The surface our binder covers runs from a loop rich in tryptophan and proline, across a largely hydrophobic helix face, to another helix where leucines lie beside charged side chains. It belongs to a DNA replication protein from a Rhodospirillaceae bacterium.

Here is the target, possibly one domain of that protein: MDRWPEWPARALAIWGPAASGKTHLGHVWCGVSGGALIGPDDVRRSDGSELRARNRYLFVDDADQLAGDRDGEEALLHLYNYVLETDGALLLAGREAPARWNVGLADLASRLKALSGAGISAPDDDLLAALMVKLFRDRQLRVGEDVVLYLMARMERSFAAVADIVAAIDSAALERGRPVTVPLAREILGDFA

And here is our starting minibinder, 63 residues in three helices: HKMLSPDELIIKYMFKLMKAKDDEEEDKIDKDFKREAIEYDSVEVLIGGYQLLKIYRKALKNQ

Here is the predicted structure of the unmutated complex.
Amino acid sequence: MDRWPEWPARALAIWGPAASGKTHLGHVWCGVSGGALIGPDDVRRSDGSELRARNRYLFVDDADQLAGDRDGEEALLHLYNYVLETDGALLLAGREAPARWNVGLADLASRLKALSGAGISAPDDDLLAALMVKLFRDRQLRVGEDVVLYLMARMERSFAAVADIVAAIDSAALERGRPVTVPLAREILGDFA
Amino acid sequence: HKMLSPDELIIKYMFKLMKAKDDEEEDKIDKDFKREAIEYDSVEVLIGGYQLLKIYRKALKNQ
């Protein structure tokens, strides 16, 4: 616990489209920090001091859903201020950069505008290939490099697409009694096209 | 590898990024992480860890 490096900002935003890995990132960050992943309803229901008393580090998933809800915005502002005043750290996740959440509360808008942050880009090809290899191995499927390269060249580049195609190939290989080969992969990709 | 927990693996690579001298060293660290992370049972380590390390890399540059 004491051995993890200091997180460089006490408040940080991350953003990206659905299924970009924000929640996965949140779980890992909470694991290494000892923090908690909470949602908009947790922010609305709880006093920020109570949330901070339970965890020094807080990841607020879907924090942009609080925008436009005055009570939710006030709760988020209170949590933000309290966590920073009490040597905690706060990660806020949303679909877009916080400046674009269109919050009505001026003090919250000012904090969000000043907030350091980063967009989560689409996963690179190396990450998607590594995920594909891992998912095939988890299902104990023997898959040649030729199949992985074939799929990578022809499929949508998202975590969901990789998971879906691996599951479809697994089911087809089992149902048809066939090994996982380029011809089988081609048949399954034809169904997705 | 038998020794590191998922959290310990992530922390190891966070320290590596903190000490990295340039983008080329950071890129090598990213590649090494992906290779090591696929040996773990949960996709969460690979996906979540990769994304966290990318954000951490960006956050270090913005200090």
């Amino acid at each position: 616990m004491d051995r993890w490096p200091e997180w460089p900002a006490r408040a940080l935003a991350i953003w990206g489209p659905a299924a970009s890995g924000k929640t996965h990132l949140g779980h890992v960050w909470c694991g290494v920090s000892g923090g908690a992943l909470i949602g908009p309803d947790d922010v609305r229901r709880s006093d920020g001091s109570e949330l901070r008393a339970r965890n020094r580090y807080l990841f607020v998933d879907d924090a942009d859903q609080l925008a436009g809800d005055r009570d939710g915005e006030e709760a988020l502002l209170h949590l933000y201020n309290y966590v920073l005043e009490t040597d905690g750290a706060l990660l806020l996740a949303g679909r877009e950069a916080p400046a674009r959440w269109n919050v009505g509360l001026a003090d919250l808008a000012s904090r969000l505008k000043a907030l350091s942050g980063a967009g989560i880009s689409a996963p690179d090809d190396d990450l998607l290939a590594a995920l594909m290899v891992k998912l095939f191995r988890d299902r104990q499927l023997r898959v040649g490099e030729d199949v992985v390269l074939y799929l990578m060249a022809r499929m949508e580049r998202s975590f969901a697409a990789v998971a879906d195609i691996v599951a479809a190939i697994d089911s087809a290989a089992l149902e048809r009694g066939r090994p996982v080969t380029v011809p089988l992969a081609r048949e399954i990709l034809g169904d997705f096209a | 590898h038998k020794m590191l927990s998922p959290d310990e693996l992530i922390i190891k690579y966070m320290f590596k990024l903190m000490k990295a001298k340039d983008d080329e060293e950071e890129d090598k660290i990213d590649k090494d992480f992906k290779r090591e992370a696929i040996e773990y049972d949960s996709v969460e380590v690979l996906i979540g860890g990769y994304q966290l390390l990318k954000i951490y890399r960006k956050a270090l540059k913005n200090q």

All structures and binding effects here are computed, not measured. Each design is compared with the best so far, which we call the parent sequence.

We begin with Leu46Val, and the predicted outcome is a large loss of affinity. From binder helix 3, leucine rests against target Leu127, Ala130 and Leu131. Valine, probably too short, keeps no stable contact, and the binder shifts.

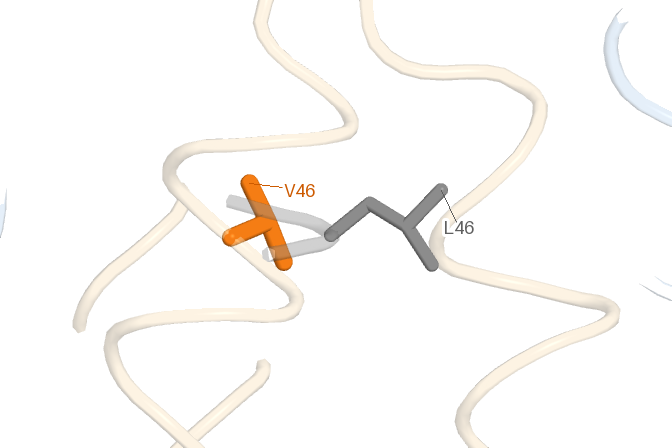
Leu46Val, with the old binder laid onto the new pose, shows the old side chain in gray and the new in orange, while target residues, blue elsewhere, are too distant to appear. Throughout, dashed lines are the polar contacts of just the one model drawn; the text follows the consensus of the predictions, so the two can differ.

So, Met14Tyr, Glu39Asp and Ala59Gly versus the parent sequence: the variant is predicted to bind far more weakly. The original residues touch the target's Trp4 loop, pair with its Arg137 and meet its Pro8, respectively. The variant cannot be placed reliably, and we cannot single out a cause.

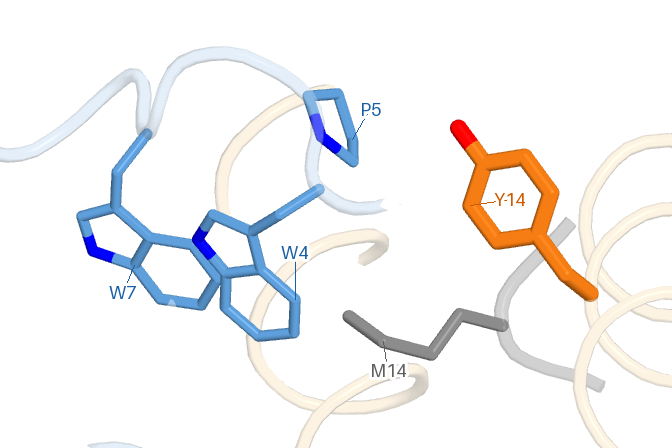
Met14Tyr beside target Trp4, Pro5 and Trp7.

The bottom line on Met14Trp, Gln51Trp and Ile55Val is much poorer predicted binding. In the parent, Gln51 hydrogen-bonds to the backbone of target Ser20, and Ile55 lies among target Ile14, Leu25, Ala118 and Ile120. Two tryptophans may crowd the interface, but we have no dependable pose to check.

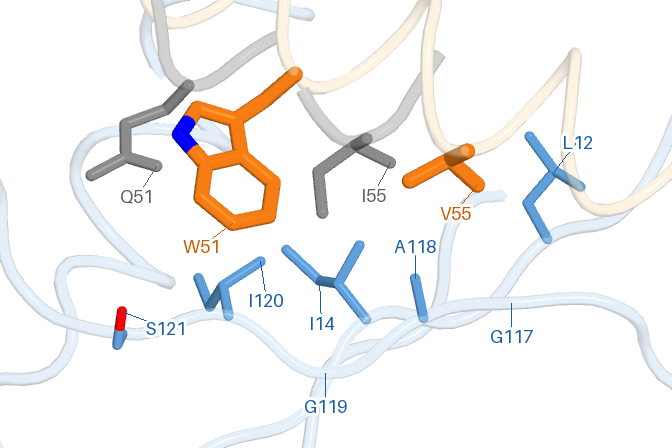
Ile55Val and Gln51Trp near target Ile14, Ala118 and Ile120.

It seems that Leu52Gln is very unfavorable to modelled binding. This helix 3 leucine nestles among target Trp7, Leu25, Val28 and Trp29. Glutamine instead hydrogen-bonds to target Ser20 as the binder moves, suggesting that the greasy pocket suits an amide poorly.

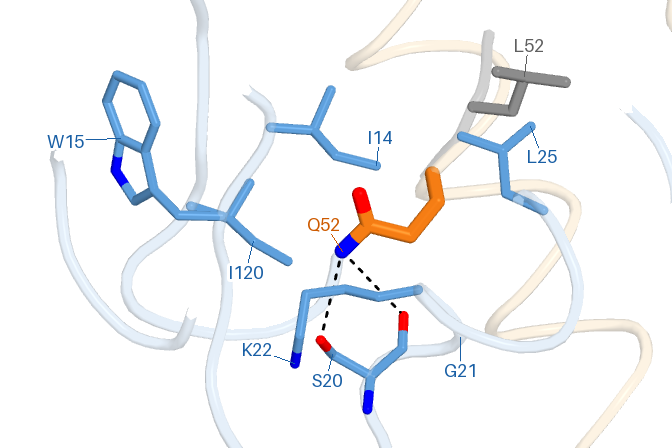
Leu52Gln with target Ser20, Gly21, Lys22 and Leu25.

For Met18Asp, Gln51Ser and Tyr56Phe, the prediction is a steep drop in affinity. Binder Met18 only grazes target Pro5, whereas Gln51 has its hydrogen bond and Tyr56 leans on target Trp7 and Pro8. With no trustworthy new pose, the contacts cannot explain the drop.

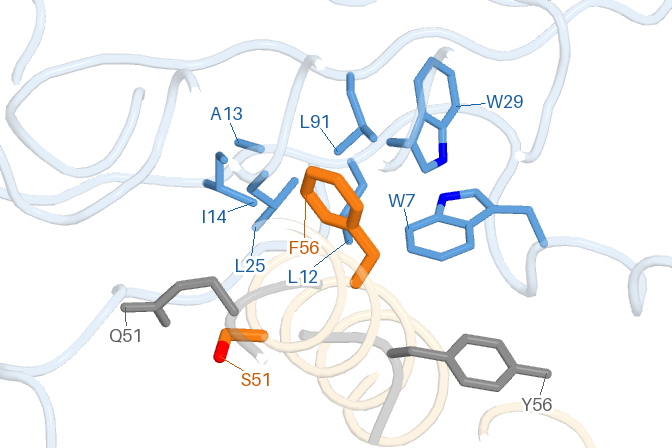
Tyr56Phe and Gln51Ser, overlaid on the parent pose, near target Trp7, Leu25 and Trp29.

Against the parent sequence, the variant with Phe15Leu, Glu44Val and Tyr56Glu is expected to bind far more weakly. Its placement is uncertain. Leucine offers the target's Trp4 loop less surface, valine cannot keep glutamate's hydrogen bond to target His24, and a charge replaces the ring beside target Trp7. Any of these might contribute.

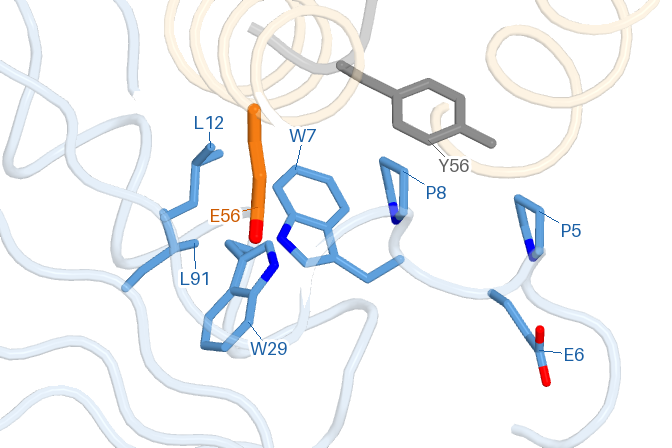
Tyr56Glu, overlaid on the parent pose, near target Trp7 and Pro8.

The upshot of Ile11Val, Glu44Asp and Tyr56Leu is much poorer computed binding. As the binder shifts, its residue 11 leaves target Trp4 and Val32, residue 44 trades target His24 and His27 for Phe159, and residue 56 trades target Pro8 for Leu25. Smaller side chains may fail to hold the original arrangement.

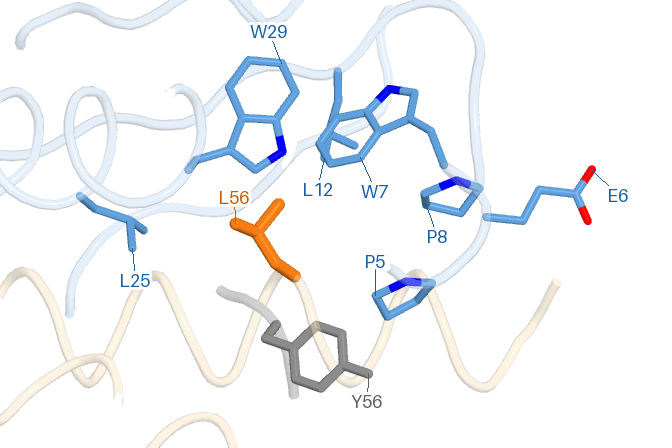
Tyr56Leu with target Trp7, Pro8 and Leu25.

Together, Phe15Asp, Glu44Asp and Gln51Leu appear strongly unfavorable to predicted binding. The binder's Asp44 still reaches target His24, and its Leu51 touches target Leu25, but the pose changes. Its Asp15 keeps none of phenylalanine's contacts with target Arg3, Trp4 and Pro5, which may be part of the cost.

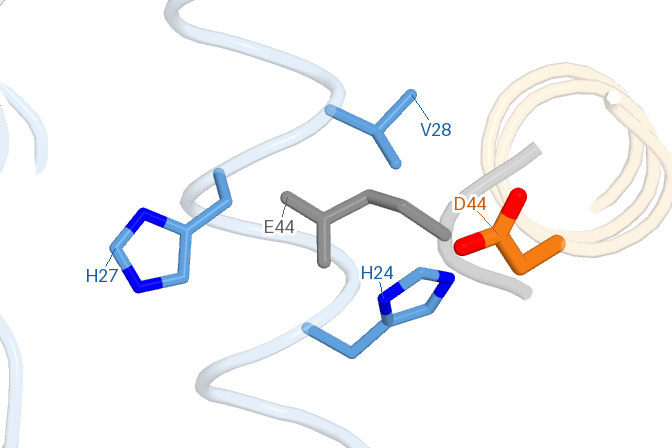
Glu44Asp beside target His24, His27 and Val28.

For Ile38Trp, the predicted outcome is a large loss of affinity. This helix 2 isoleucine fits against target Ala130 and Lys134. Tryptophan may simply be too big, though no reliable pose emerges to show it.

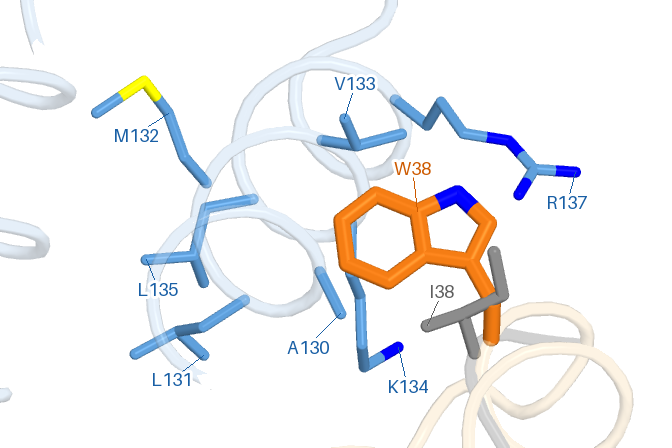
Ile38Trp, overlaid on the parent pose, near target Ala130 and Lys134.

So, Phe15Leu versus the parent sequence: they are predicted to bind about equally. Leucine keeps only target Pro5, while its helix 1 neighbor Ile11 picks up target Arg3. The ring looks dispensable, which points to Glu44Val, Tyr56Glu or both in the earlier triple. We keep Phe15.

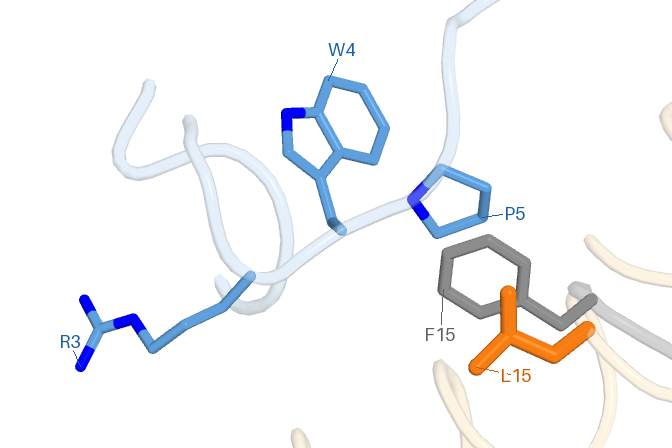
Phe15Leu with target Arg3, Trp4 and Pro5.

The bottom line on Asp7Asn is improved predicted binding. Both side chains sit on helix 1 against target Gly31 and Val32, but asparagine adds a hydrogen bond to that glycine's backbone. Its amide can donate a hydrogen where aspartate's carboxylate cannot, a plausible source of the gain. Asn7 joins the parent sequence.

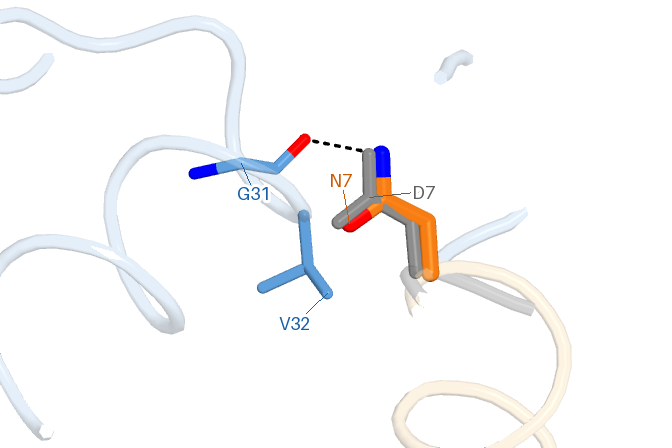
Asp7Asn beside target Gly31 and Val32.

It seems that Lys34Arg, Gln51Leu and Ala59Leu, placed in this new parent, are favorable to modelled binding. On helix 2, arginine keeps the salt bridge to target Asp126 and gives up target Asp124, which binder Lys54 takes over. On helix 3, Leu51 forgoes hydrogen bonds to the target backbone and lies against target Gly21 and Leu25. Where alanine only brushed target Pro8, Leu59 covers target Trp7, Pro8, Ala9 and Leu12. Added hydrophobic contact may help, though we cannot divide the credit. All three swaps carry forward.

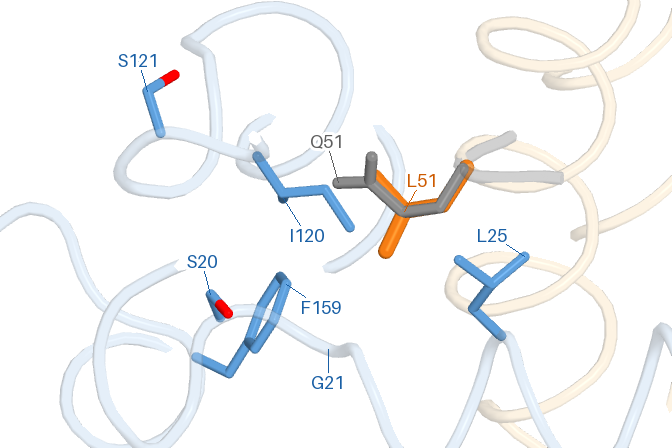
Gln51Leu with target Ser20, Gly21 and Leu25.

For Glu44Gln, the computed result is a large loss of affinity. This helix 3 glutamate now hydrogen-bonds to target His24 and His27. Glutamine has nearly the same shape yet yields no convincing pose, so the charge, or having two acceptor oxygens, probably matters.

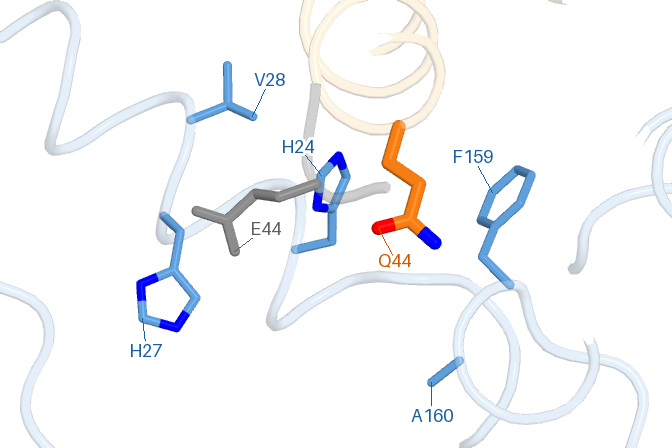
Glu44Gln near target His24 and His27.

Set Ile55Val beside the parent sequence, and predicted binding is about the same. Isoleucine touches target Leu25, while valine meets target Ile14 and Ala118, apparently an even exchange of hydrophobic contacts. We keep Ile55.

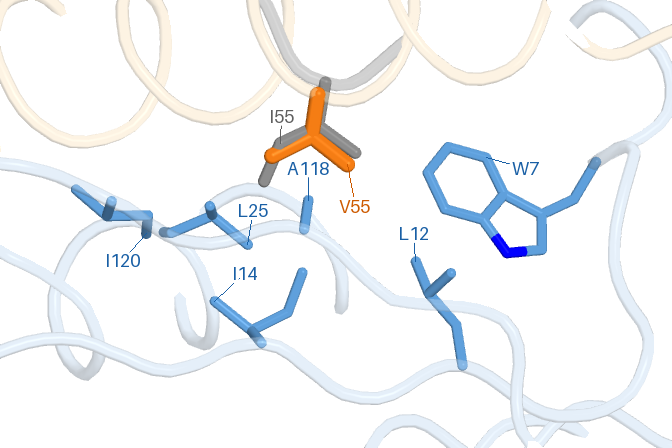
Ile55Val among target Ile14, Leu25 and Ala118.

The verdict on Ile38Gln is much poorer predicted binding. A polar amide replaces the hydrocarbon against target Ala130 and Lys134, and the binder's position becomes uncertain. Taken with the tryptophan result, this suggests a site that needs both modest size and hydrophobicity.

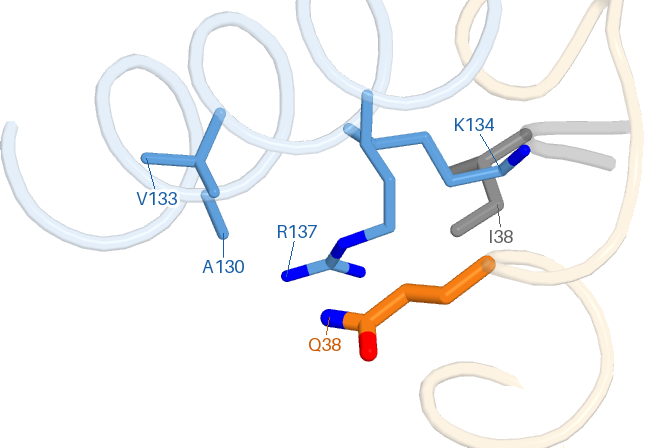
Ile38Gln near target Ala130 and Lys134.

Lys54Tyr appears largely inconsequential for modelled binding. On helix 3, tyrosine loses the salt bridge to target Asp124 and only skims target Gly119 and Ser121. Binder Arg34 now pairs with that aspartate, perhaps compensating. We keep Lys54.

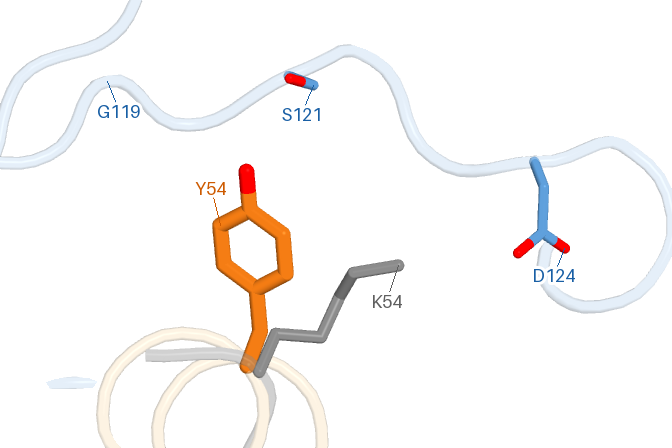
Lys54Tyr with target Gly119, Ser121 and Asp124.

For Glu39Asp, Leu46Arg and Lys58Pro, the prediction is a steep fall in affinity. Aspartate shortens the partner of target Arg137, arginine brings charge to target Leu127 and Leu131, and proline, replacing a lysine with little target contact, could distort helix 3. Without a dependable pose, these remain possibilities.

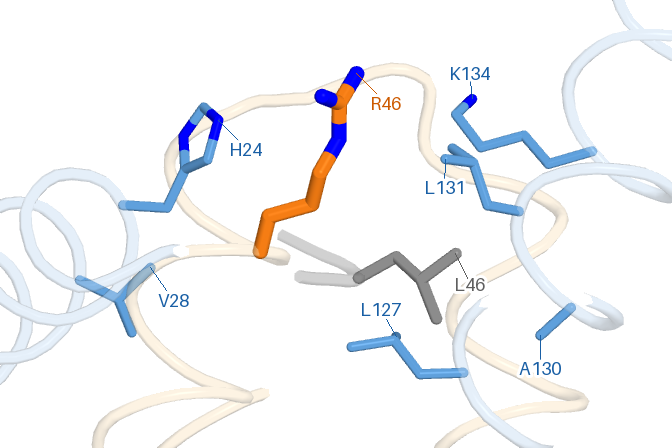
Leu46Arg, overlaid on the parent pose, near target Leu127, Ala130 and Leu131.

So, Arg34Leu, Glu39Phe and Leu59Ala versus the parent sequence: they are expected to bind about equally. Leucine and phenylalanine still touch target Asp126 and Arg137, respectively, without salt bridges, and alanine retains only target Pro8. New packing may offset the losses, but the contacts do not settle it. The parent stays.

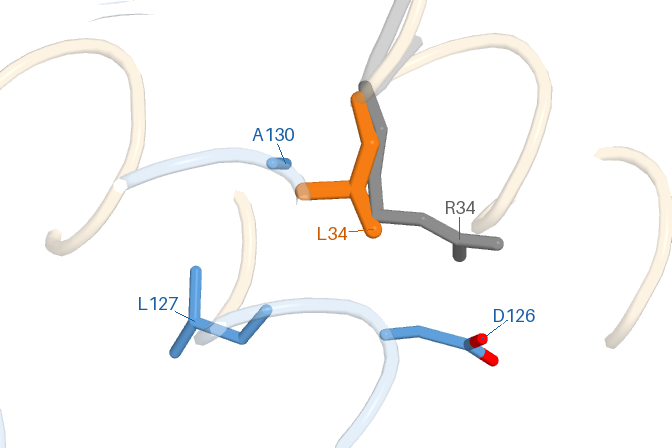
Arg34Leu beside target Asp126, Leu127 and Ala130.

Our best design therefore carries Asp7Asn, Lys34Arg, Gln51Leu and Ala59Leu, and it is predicted to bind far better than the start, with a confidently modelled interface.

Here is its sequence: HKMLSPNELIIKYMFKLMKAKDDEEEDKIDKDFRREAIEYDSVEVLIGGYLLLKIYRKLLKNQ

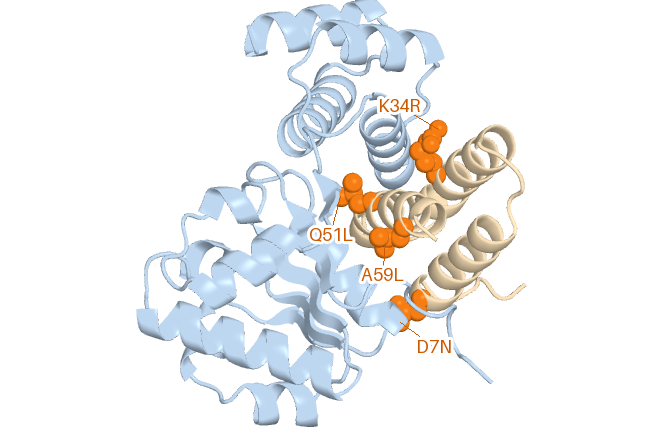
The final complex, with the target pale blue, the binder pale orange and the side chains that differ from the start as orange spheres.

What does this target want from a binder? The predictions favor a well-fitted hydrophobic center: Ile38 against target Ala130 and Lys134, Leu46 against target Leu127 and Leu131, and Leu52 among target Trp7, Leu25 and Trp29. Around it, they favor glutamate at binder position 44 for the two target histidines, and asparagine at 7 for the backbone of target Gly31.

The binder's Arg34, Leu51 and Leu59 are favored as a group, though 34 and 59 can change together with 39 at little predicted cost. Leucine at 15, tyrosine at 54 and valine at 55 are each tolerated. What the predictions tell us to avoid is shortening the binder's Leu46, making 38 bulky, making 38 or 52 polar, and taking the charge off Glu44.